# Side-chain swaps in a nanobody against a DUF192 domain-containing protein

The target was a DUF192 domain-containing protein from Pseudidiomarina.

Target sequence: MFRTKHTLASVLLLACGYLAPLHVQAQTDCTTDADNQCSYQTTQLCIADVPGATPMQVEIADTFGKRARGLMHRDGLPTHQGMWFLYDSERPGYSGFWMYNTRIPLDIAYLDEDLRVVKTFTMQPCTSVNPRNCPSYKPGANYWSALEMSAGYFDQYGITSGTQLQLCD

Starting nanobody, numbered sequentially along the chain: QVQLQESGGGLVQPGGSLRLSCAASGFTFRHWSMYWVRQAPEKGLEWVSTINRYNIGTYYKDSVKGRFTVSRDNAKNTLYLQMNSLKPEDAAQYYCARTEPDSEFILYRGQGTQVTVSS

Modelled complex:
């Protein structure tokens, strides 16, 4: 469940005469620690077929550490800002997001391979010291990515199951 | 079955440039992050660069940052690595690679292409 640690083989081993398995330790990845200095690349997502809608400016979580950290420890999100979680494979509908160490309420949209919304939830903060007290919000349909925005955003801007999103032009 | 074929290696002088290509087949290329890794003689595999499936998230080993650029063309199922300002320490067999599903372990790579940097 937790994909917050990338301690495996991330340290180059100088042992003579052996080949360590290669993990994808691309860069110093993010951790879930509150004091971790994590930065994210950004892009814009737009609602298809809604001309003139304000683009969503989203941070990209496309590594294990970035996805695991997500929006933990944030005190707020500006309107139209959020996070887009990308996976290398289709995720099963019984696997959902949780709000451990997340202090603000969030809307989530689960997206299929073509960026169509398959399910949304409004998720509540969970600051329990025991992560097992934090429920997951399972979409019940398979997905390829997920989008988190401030709670209420999807209702306000008409994002619901069936909505088509796209990278902005 | 996953197939990856690297090309574009060769001999260059220090400071020179090469562009590597990787032709992918046997899987839906546009769905996957892709990786460049390399192996010098008597060394283990070393990660070089990563690009996410939308050509937006790019990542580089510190020693190549600013000199190498990863890119992809999803319509052609092709991954690229532009290598500029090459140094002798960049000499290696270069492989393009993909992970296992739901994993950051490299499972698939091609035969590789040799990059040699010498005066």
């Amino acid at each position: 469940m937790f994909r917050t640690k990338h301690t495996l083989a991330s340290v180059l081993l100088l042992a003579c005469g052996y080949l360590a398995p290669l993990h994808v330790q691309a860069q110093t990845d993010c951790t879930t620690d509150a004091d971790n200095q994590c930065s994210y690349q950004t892009t814009q997502l737009c609602i298809a077929d809604v001309p003139g809608a304000t683009p969503m400016q989203v941070e990209i979580a496309d590594t294990f550490g970035k996805r695991a950290r997500g929006l933990m420890h944030r005190d707020g999100l500006p309107t139209h800002q959020g996070m887009w979680f990308l996976y290398d494979s289709e995720r099963p509908g019984y696997s959902g997001f949780w709000m451990y160490n997340t202090r603000i309420p969030l809307d989530i949209a689960y997206l299929d391979e073509d960026l169509r919304v398959v399910k949304t939830f409004t998720m509540q903060p969970c600051t329990s010291v025991n992560p097992r007290n934090c429920p997951s919000y399972k979409p019940g349909a398979n997905y390829w990515s997920a989008l988190e925005m401030s709670a209420g955003y999807f209702d306000q801007y008409g994002i619901t199951s069936g909505t088509q999103l796209q990278l902005c032009d | 079955q996953v197939q990856l074929q690297e090309s574009g290696g060769g001999l260059v002088q220090p400071g020179g440039s090469l562009r590597l290509s990787c032709a992918a087949s046997g899987f839906t290329f546009r769905h996957w992050s892709m990786y460049w890794v390399r192996q010098a003689p008597e060394k283990g595999l070393e990660w070089v660069s990563t690009i996410n499936r939308y050509n937006i998230g790019t990542y580089y080993k510190d020693s190549v940052k600013g000199r190498f650029t990863v890119s992809r063309d999803n319509a052609k199922n092709t991954l690229y690595l532009q290598m500029n300002s090459l140094k002798p320490e960049d000499a290696a067999q270069y492989y393009c690679a993909r992970t296992e599903p739901d994993s950051e372990f490299i499972l698939y790579r091609g035969q590789g292409t040799q990059v040699t940097v010498s005066s």

All structures and effects on binding described here were predicted by computer, not measured.

## G57L

The starting nanobody served as the first baseline. Its G57, in CDR2, only grazed the target's Q41 and D62, and was swapped for leucine. This was predicted to diminish binding, so glycine stayed. The variant could not be placed reliably on the target. Perhaps there was little room for a side chain, or the loop needed the backbone freedom of glycine.

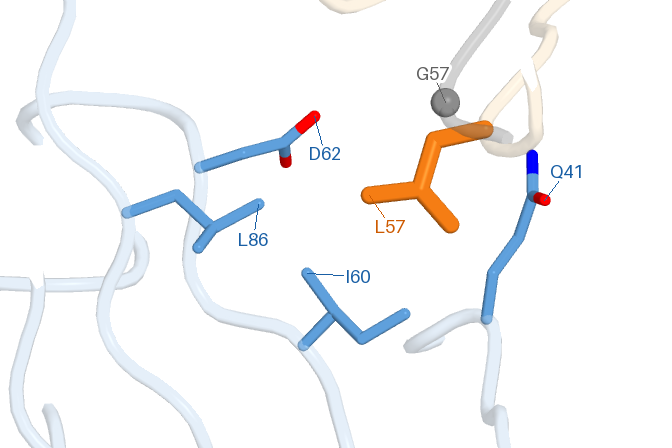
G57L near target residues Q41, I60, D62 and L86, with the old residue in gray, the new one in orange and the target in blue. Each close-up shows one of several predicted models, with close polar atoms joined by dashes; the text follows the consensus of the predictions, so the two can differ.

## I56H/E104I

In CDR2, I56 lay against the target's strand residues T43 and I60, while E104 in CDR3 made a backbone-to-backbone hydrogen bond with the target's V24. Swapping them for histidine and isoleucine was expected to reduce affinity, and neither was kept. No dependable pose emerged. A polar imidazole may have suited the surface around I60 poorly, but the effects of the two swaps could not be separated.

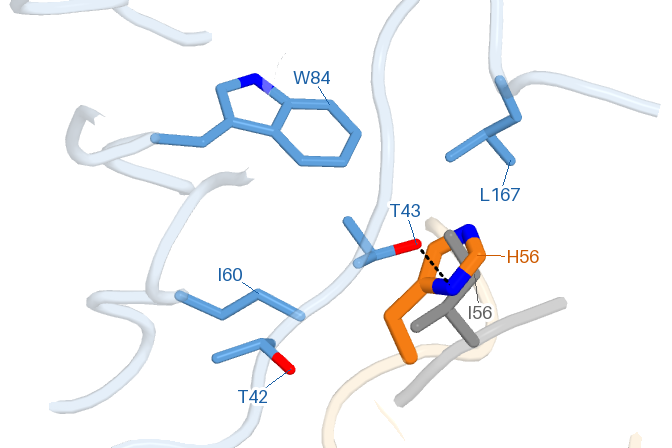
I56H among the target's T43, I60, W84 and L167.

## S103N/I106H

Both swaps fell in CDR3, where S103 had no consistent partner and I106 rested on the target's V24. The pair was predicted to diminish binding and was set aside. The modelled complex was too uncertain to show new contacts. Losing an aliphatic side chain next to a valine was a plausible cost, although the asparagine could also have contributed.

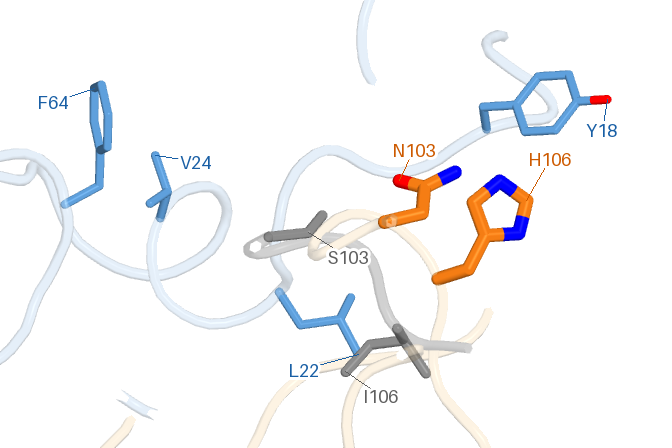
S103N/I106H with the target's Y18, L22, V24 and F64.

## S103I

Here the nanobody's S103, which made no lasting contact with the target, was changed alone to isoleucine. Affinity was expected to fall, and the baseline stood. The variant had no well-defined pose, so contacts did not explain the result. A bulky, beta-branched residue might have restricted the shapes open to CDR3.

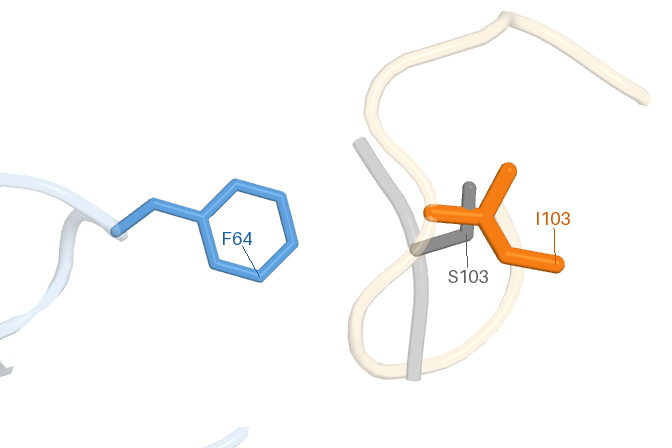
S103I near the target's F64, with the variant laid onto the earlier design's pose.

## Y59T/I106F

This variant put threonine at 59 in CDR2 and phenylalanine at 106 in CDR3. Y59 had leaned on the target's Q27, D62 and T63 and hydrogen-bonded to D62 and the helix residue K66, while I106 had touched the target's V24. The prediction was for diminished binding, and both swaps were dropped. No trustworthy pose was available, but threonine was probably too short to cover the same patch as tyrosine. The larger ring at 106 may have added to the cost.

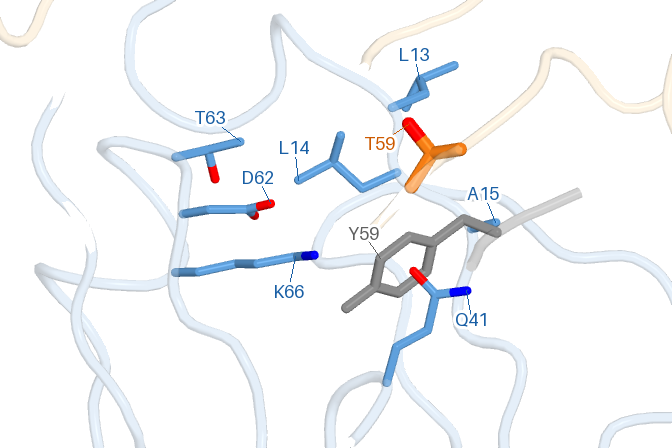
Y59T beside target residues including Q41, D62, T63 and K66.

## H31F/G57F

Phenylalanine replaced both H31 in CDR1, which hydrogen-bonded to the target's E113 and sat against W144, and G57 in CDR2, which skimmed the target's Q41 and D62. Together the swaps were expected to reduce affinity, leaving the baseline unchanged. The nanobody's placement became uncertain. A phenyl ring could not have supplied histidine's hydrogen bond, and G57L had already argued against bulk at 57, so either swap could have been responsible.

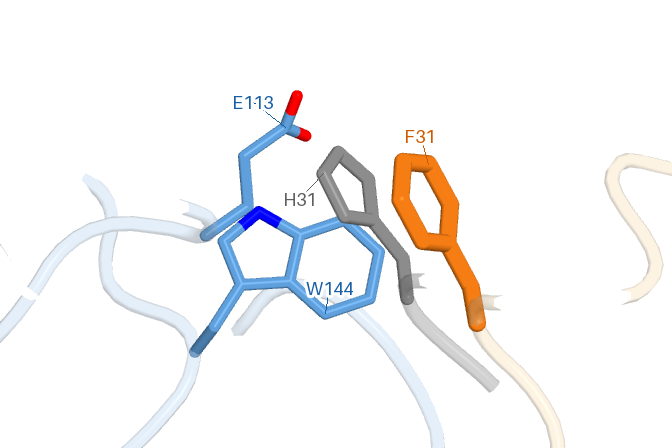
H31F with the target's E113 and W144.

## F105I

F105, in CDR3, lay against the target's H23 and was swapped for isoleucine. This was predicted to boost binding, and the variant became the baseline. I105 still touched H23, but the pose shifted and the neighbouring I106 gained a backbone-to-backbone hydrogen bond with the target's L22. Beta-branched residues favor an extended backbone, which may have helped CDR3 line up along this target loop.

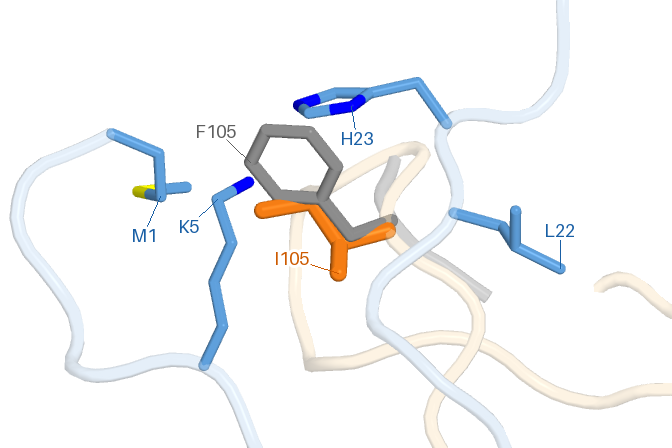
F105I near the target's L22 and H23, with the old binder laid onto the new pose.

## W32F/Y54L

Two aromatic residues were made smaller. W32 in CDR1 only brushed the target's D88, whereas Y54 in CDR2 sat on the target's strand residues W84 and L86. The variant was expected to enhance affinity, and both swaps were carried forward.

F32 and L54 kept the same partners, but the pose moved again. The nanobody's P101 and D102 came against the target's D88, and D102 gained a salt bridge to the target's R67. Meanwhile the nanobody's Y35, W47 and I56 lost contact with the target's V24, Q25 and T43, respectively. Smaller hydrophobic side chains may have let the nanobody settle more comfortably, though neither swap could be credited alone.

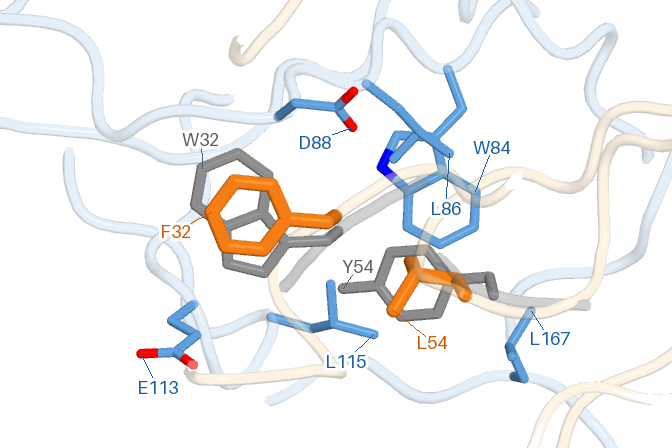
W32F/Y54L with target residues including W84, L86 and D88.

## R53F

R53 in CDR2 hydrogen-bonded to the target's backbone at Y87 and W144 and also lay against W144. Swapping it for phenylalanine was predicted to diminish binding sharply, so arginine was retained. The variant found no convincing pose. A phenyl ring could in principle have stacked on tryptophan but had no donors for backbone carbonyls, which suggested that arginine's hydrogen bonds helped anchor the loop.

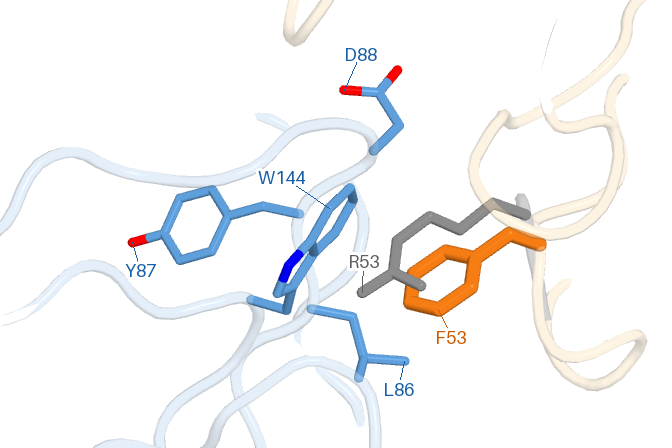
R53F beside the target's L86, Y87, D88 and W144.

## I56V/L107T

Valine replaced I56 of CDR2, which by now touched the target's I60, W84, L86 and L167, and threonine replaced L107 of CDR3, which scarcely reached the target's P21. Enhanced affinity was expected, and this variant took over as the baseline.

V56 kept I60 and L167, while T107 had no regular partner. The nanobody's I106 gained packing against the target's L22, and its framework residue V37 lost contact with the target's V24. Valine may have fitted the hydrophobic patch more easily, or threonine may have suited a position outside the interface.

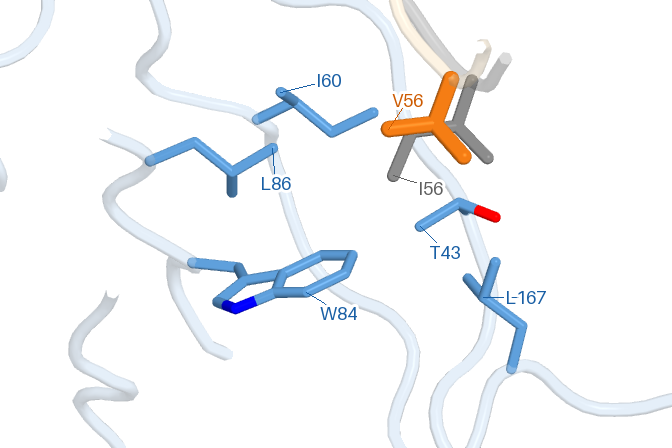
I56V among the target's T43, I60, W84, L86 and L167.

## H31N

Asparagine was tried in place of H31, the CDR1 residue that hydrogen-bonded to the target's E113 and pressed against both E113 and W144. The swap was predicted to diminish binding and was not adopted. N31 preserved the hydrogen bond and the W144 contact but no longer packed against E113. The broader surface of the histidine ring therefore seemed to matter as well as its polarity.

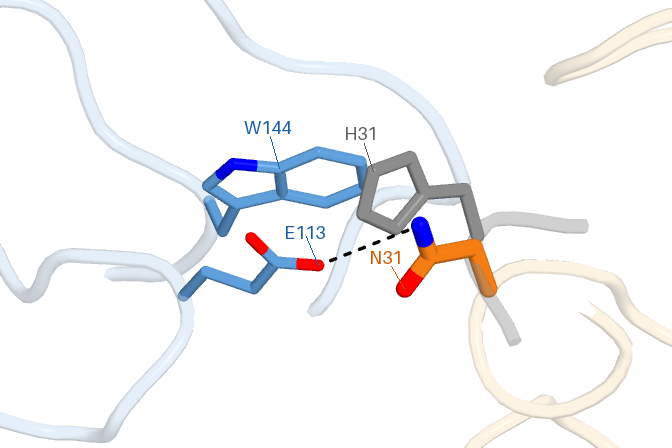
H31N next to the target's E113 and W144.

## R30S

The adjacent CDR1 residue, R30, formed a salt bridge with the target's E113. Shortening it to serine was expected to reduce affinity, and the baseline kept its arginine. S30 made no persistent contact. A close approach of like charges, between the nanobody's E104 and the target's D29, also disappeared, but any relief was apparently outweighed by the lost salt bridge.

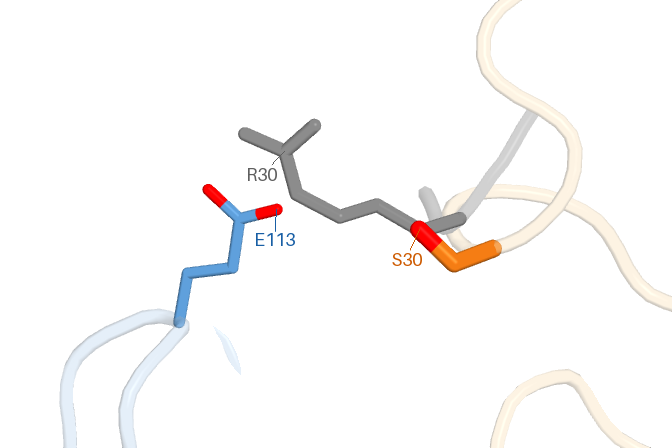
R30S and the target's E113.

## S33N

S33 in CDR1, which hydrogen-bonded to the target's D88, became asparagine. The prediction was a boost in binding, and N33 joined the baseline. The new side chain actually gave up that hydrogen bond and only grazed D88, but D102 in CDR3 gained a backbone hydrogen bond to the same target residue. The benefit may thus have been indirect, with D88 engaging CDR3 in place of CDR1.

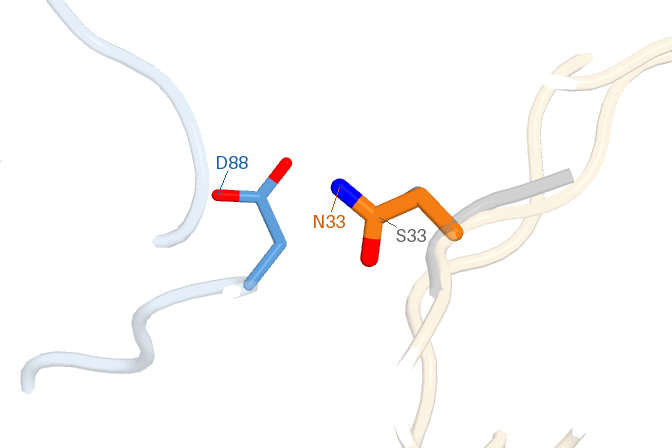
S33N beside the target's D88.

## H31R/D102E

Arginine replaced H31 in CDR1, next to the target's E113 and W144, and glutamate replaced D102 in CDR3. D102 had made a backbone hydrogen bond to the target's D88, despite their neighbouring negative charges, along with a hydrogen bond to S89 and a salt bridge to R91. Predicted binding was essentially unchanged, so the baseline was left alone.

R31 formed a salt bridge with E113 and kept histidine's packing partners. E102 preserved the aspartate's bonds without the close approach of like charges. Both swaps seemed to supply much the same chemistry as before, although opposing effects could have cancelled.

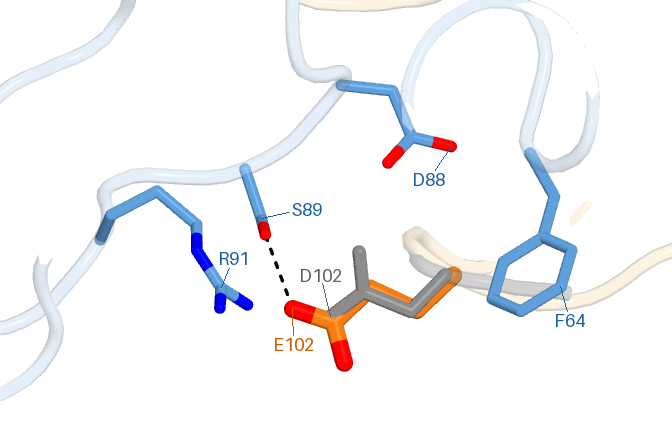
D102E with the target's F64, D88, S89 and R91.

## Y59K/P101N

Lysine took the place of Y59 in CDR2, which hydrogen-bonded to the target's D62 and K66 and rested on D62 and T63. Asparagine replaced P101 in CDR3, which lightly touched the target's D88 and S89. This variant was expected to reduce affinity greatly and was discarded.

K59 made only glancing contact with the target's Q27 and T63, N101 had no stable partner, and the nanobody's N52 lost its packing against D62. The weakened network around D62 was the likeliest cause, though removing proline could also have loosened CDR3.

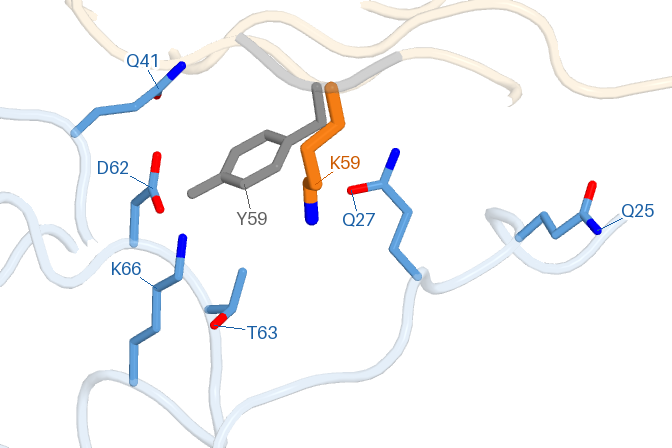
Y59K near target residues including Q27, D62, T63 and K66.

## N33S/I105F

These swaps restored two starting residues. In the baseline, N33 of CDR1 just reached the target's D88, and I105 of CDR3 lay on the target's H23. The double reversal was predicted to diminish binding, so N33 and I105 remained.

S33 regained its hydrogen bond to D88, and F105 still touched H23. However, the nanobody's D102 lost its backbone hydrogen bond to D88 and its salt bridge to the target's R91, and framework residue Y60 lost a backbone hydrogen bond to the target's Q27. As with the single swaps, these positions appeared to act through contacts made by other residues.

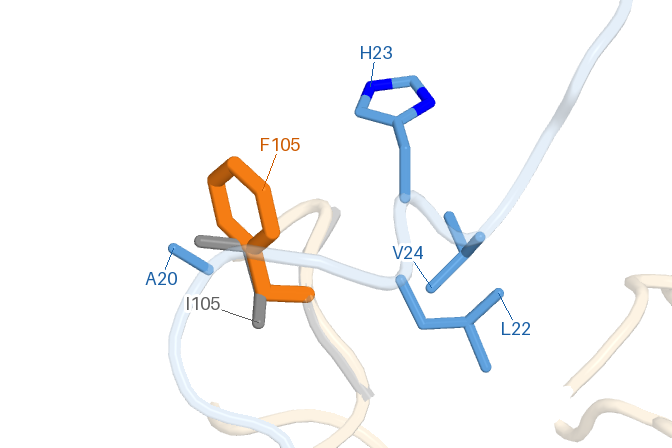
I105F near the target's A20, L22, H23 and V24, with the old binder laid onto the new pose.

## Y59K/D102F

Lysine at 59 was now paired with phenylalanine at 102. The nanobody's Y59 had engaged the target's D62, T63 and K66, and its D102 had bonded to the target's D88, S89 and R91. A large drop in affinity was expected, and neither swap was taken up.

K59 again made only marginal contacts, and the nanobody's N52 again stopped packing against D62. F102 held the backbone hydrogen bond to D88 and lay against S89, but lost the S89 hydrogen bond and the R91 salt bridge. Two steep predicted losses sharing Y59K pointed toward that swap, although it was never tested alone.

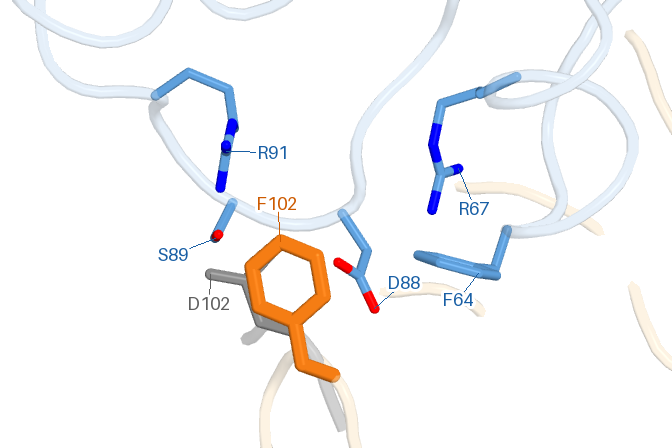
D102F among the target's F64, R67, D88, S89 and R91.

## T58Y/E104L

Tyrosine replaced T58 in CDR2, which made a backbone hydrogen bond to the target's Q41. Leucine replaced E104 in CDR3, which paired backbones with the target's V24 and touched V24 and F64. The combination was predicted to boost binding and became the baseline.

Both backbone bonds survived, and L104 lay against the target's V24 and Q25. An uncharged, aliphatic side chain may have suited the neighbourhood of V24 better than glutamate. Y58 showed no new contact, but a contribution from it could not be excluded.

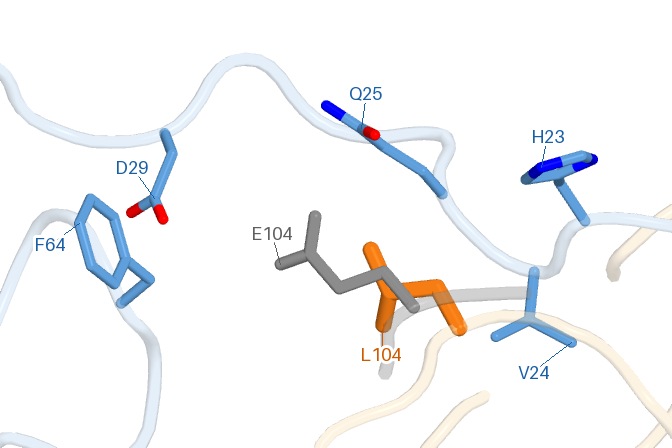
E104L with the target's H23, V24, Q25, D29 and F64.

## The best design and what the predictions favored

The best design carried W32F/S33N/Y54L/I56V/T58Y/E104L/F105I/L107T. It had a confidently modelled interface and was predicted to bind far better than the start.

Its sequence: QVQLQESGGGLVQPGGSLRLSCAASGFTFRHFNMYWVRQAPEKGLEWVSTINRLNVGYYYKDSVKGRFTVSRDNAKNTLYLQMNSLKPEDAAQYYCARTEPDSLIITYRGQGTQVTVSS

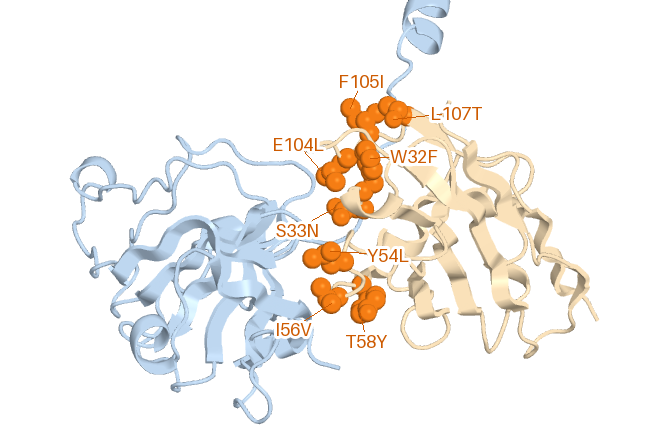
The whole final complex, with the target in pale blue, the binder in pale orange and the side chains that differ from the start as orange spheres.

The predictions favored a nanobody that kept its polar anchors. These were R30 and H31 at the target's E113, R53 at the target's Y87 and W144 backbone, Y59 across the target's D62 and K66, and an acidic residue at 102 facing the target's S89 and R91. Arginine at 31 and glutamate at 102 were tolerated together, and asparagine was preferred to serine at 33.

At the hydrophobic contacts, they favored aliphatic side chains of modest size. The nanobody's L54 and V56 covered the target's strand residues I60, W84, L86 and L167. Its L104, I105 and I106 ran along the target's loop from P21 to Q25, secured by backbone hydrogen bonds and supported by the nanobody's Y35, V37, L45 and W47. Among these aliphatic swaps, only F105I was isolated as a gain.

The changes most clearly disfavored were phenylalanine at 53, serine at 30, asparagine at 31, and bulky replacements for G57 or S103. On the less direct evidence of paired swaps, the predictions also argued against replacing Y59 or I106, putting histidine at 56, or removing the negative charge at 102.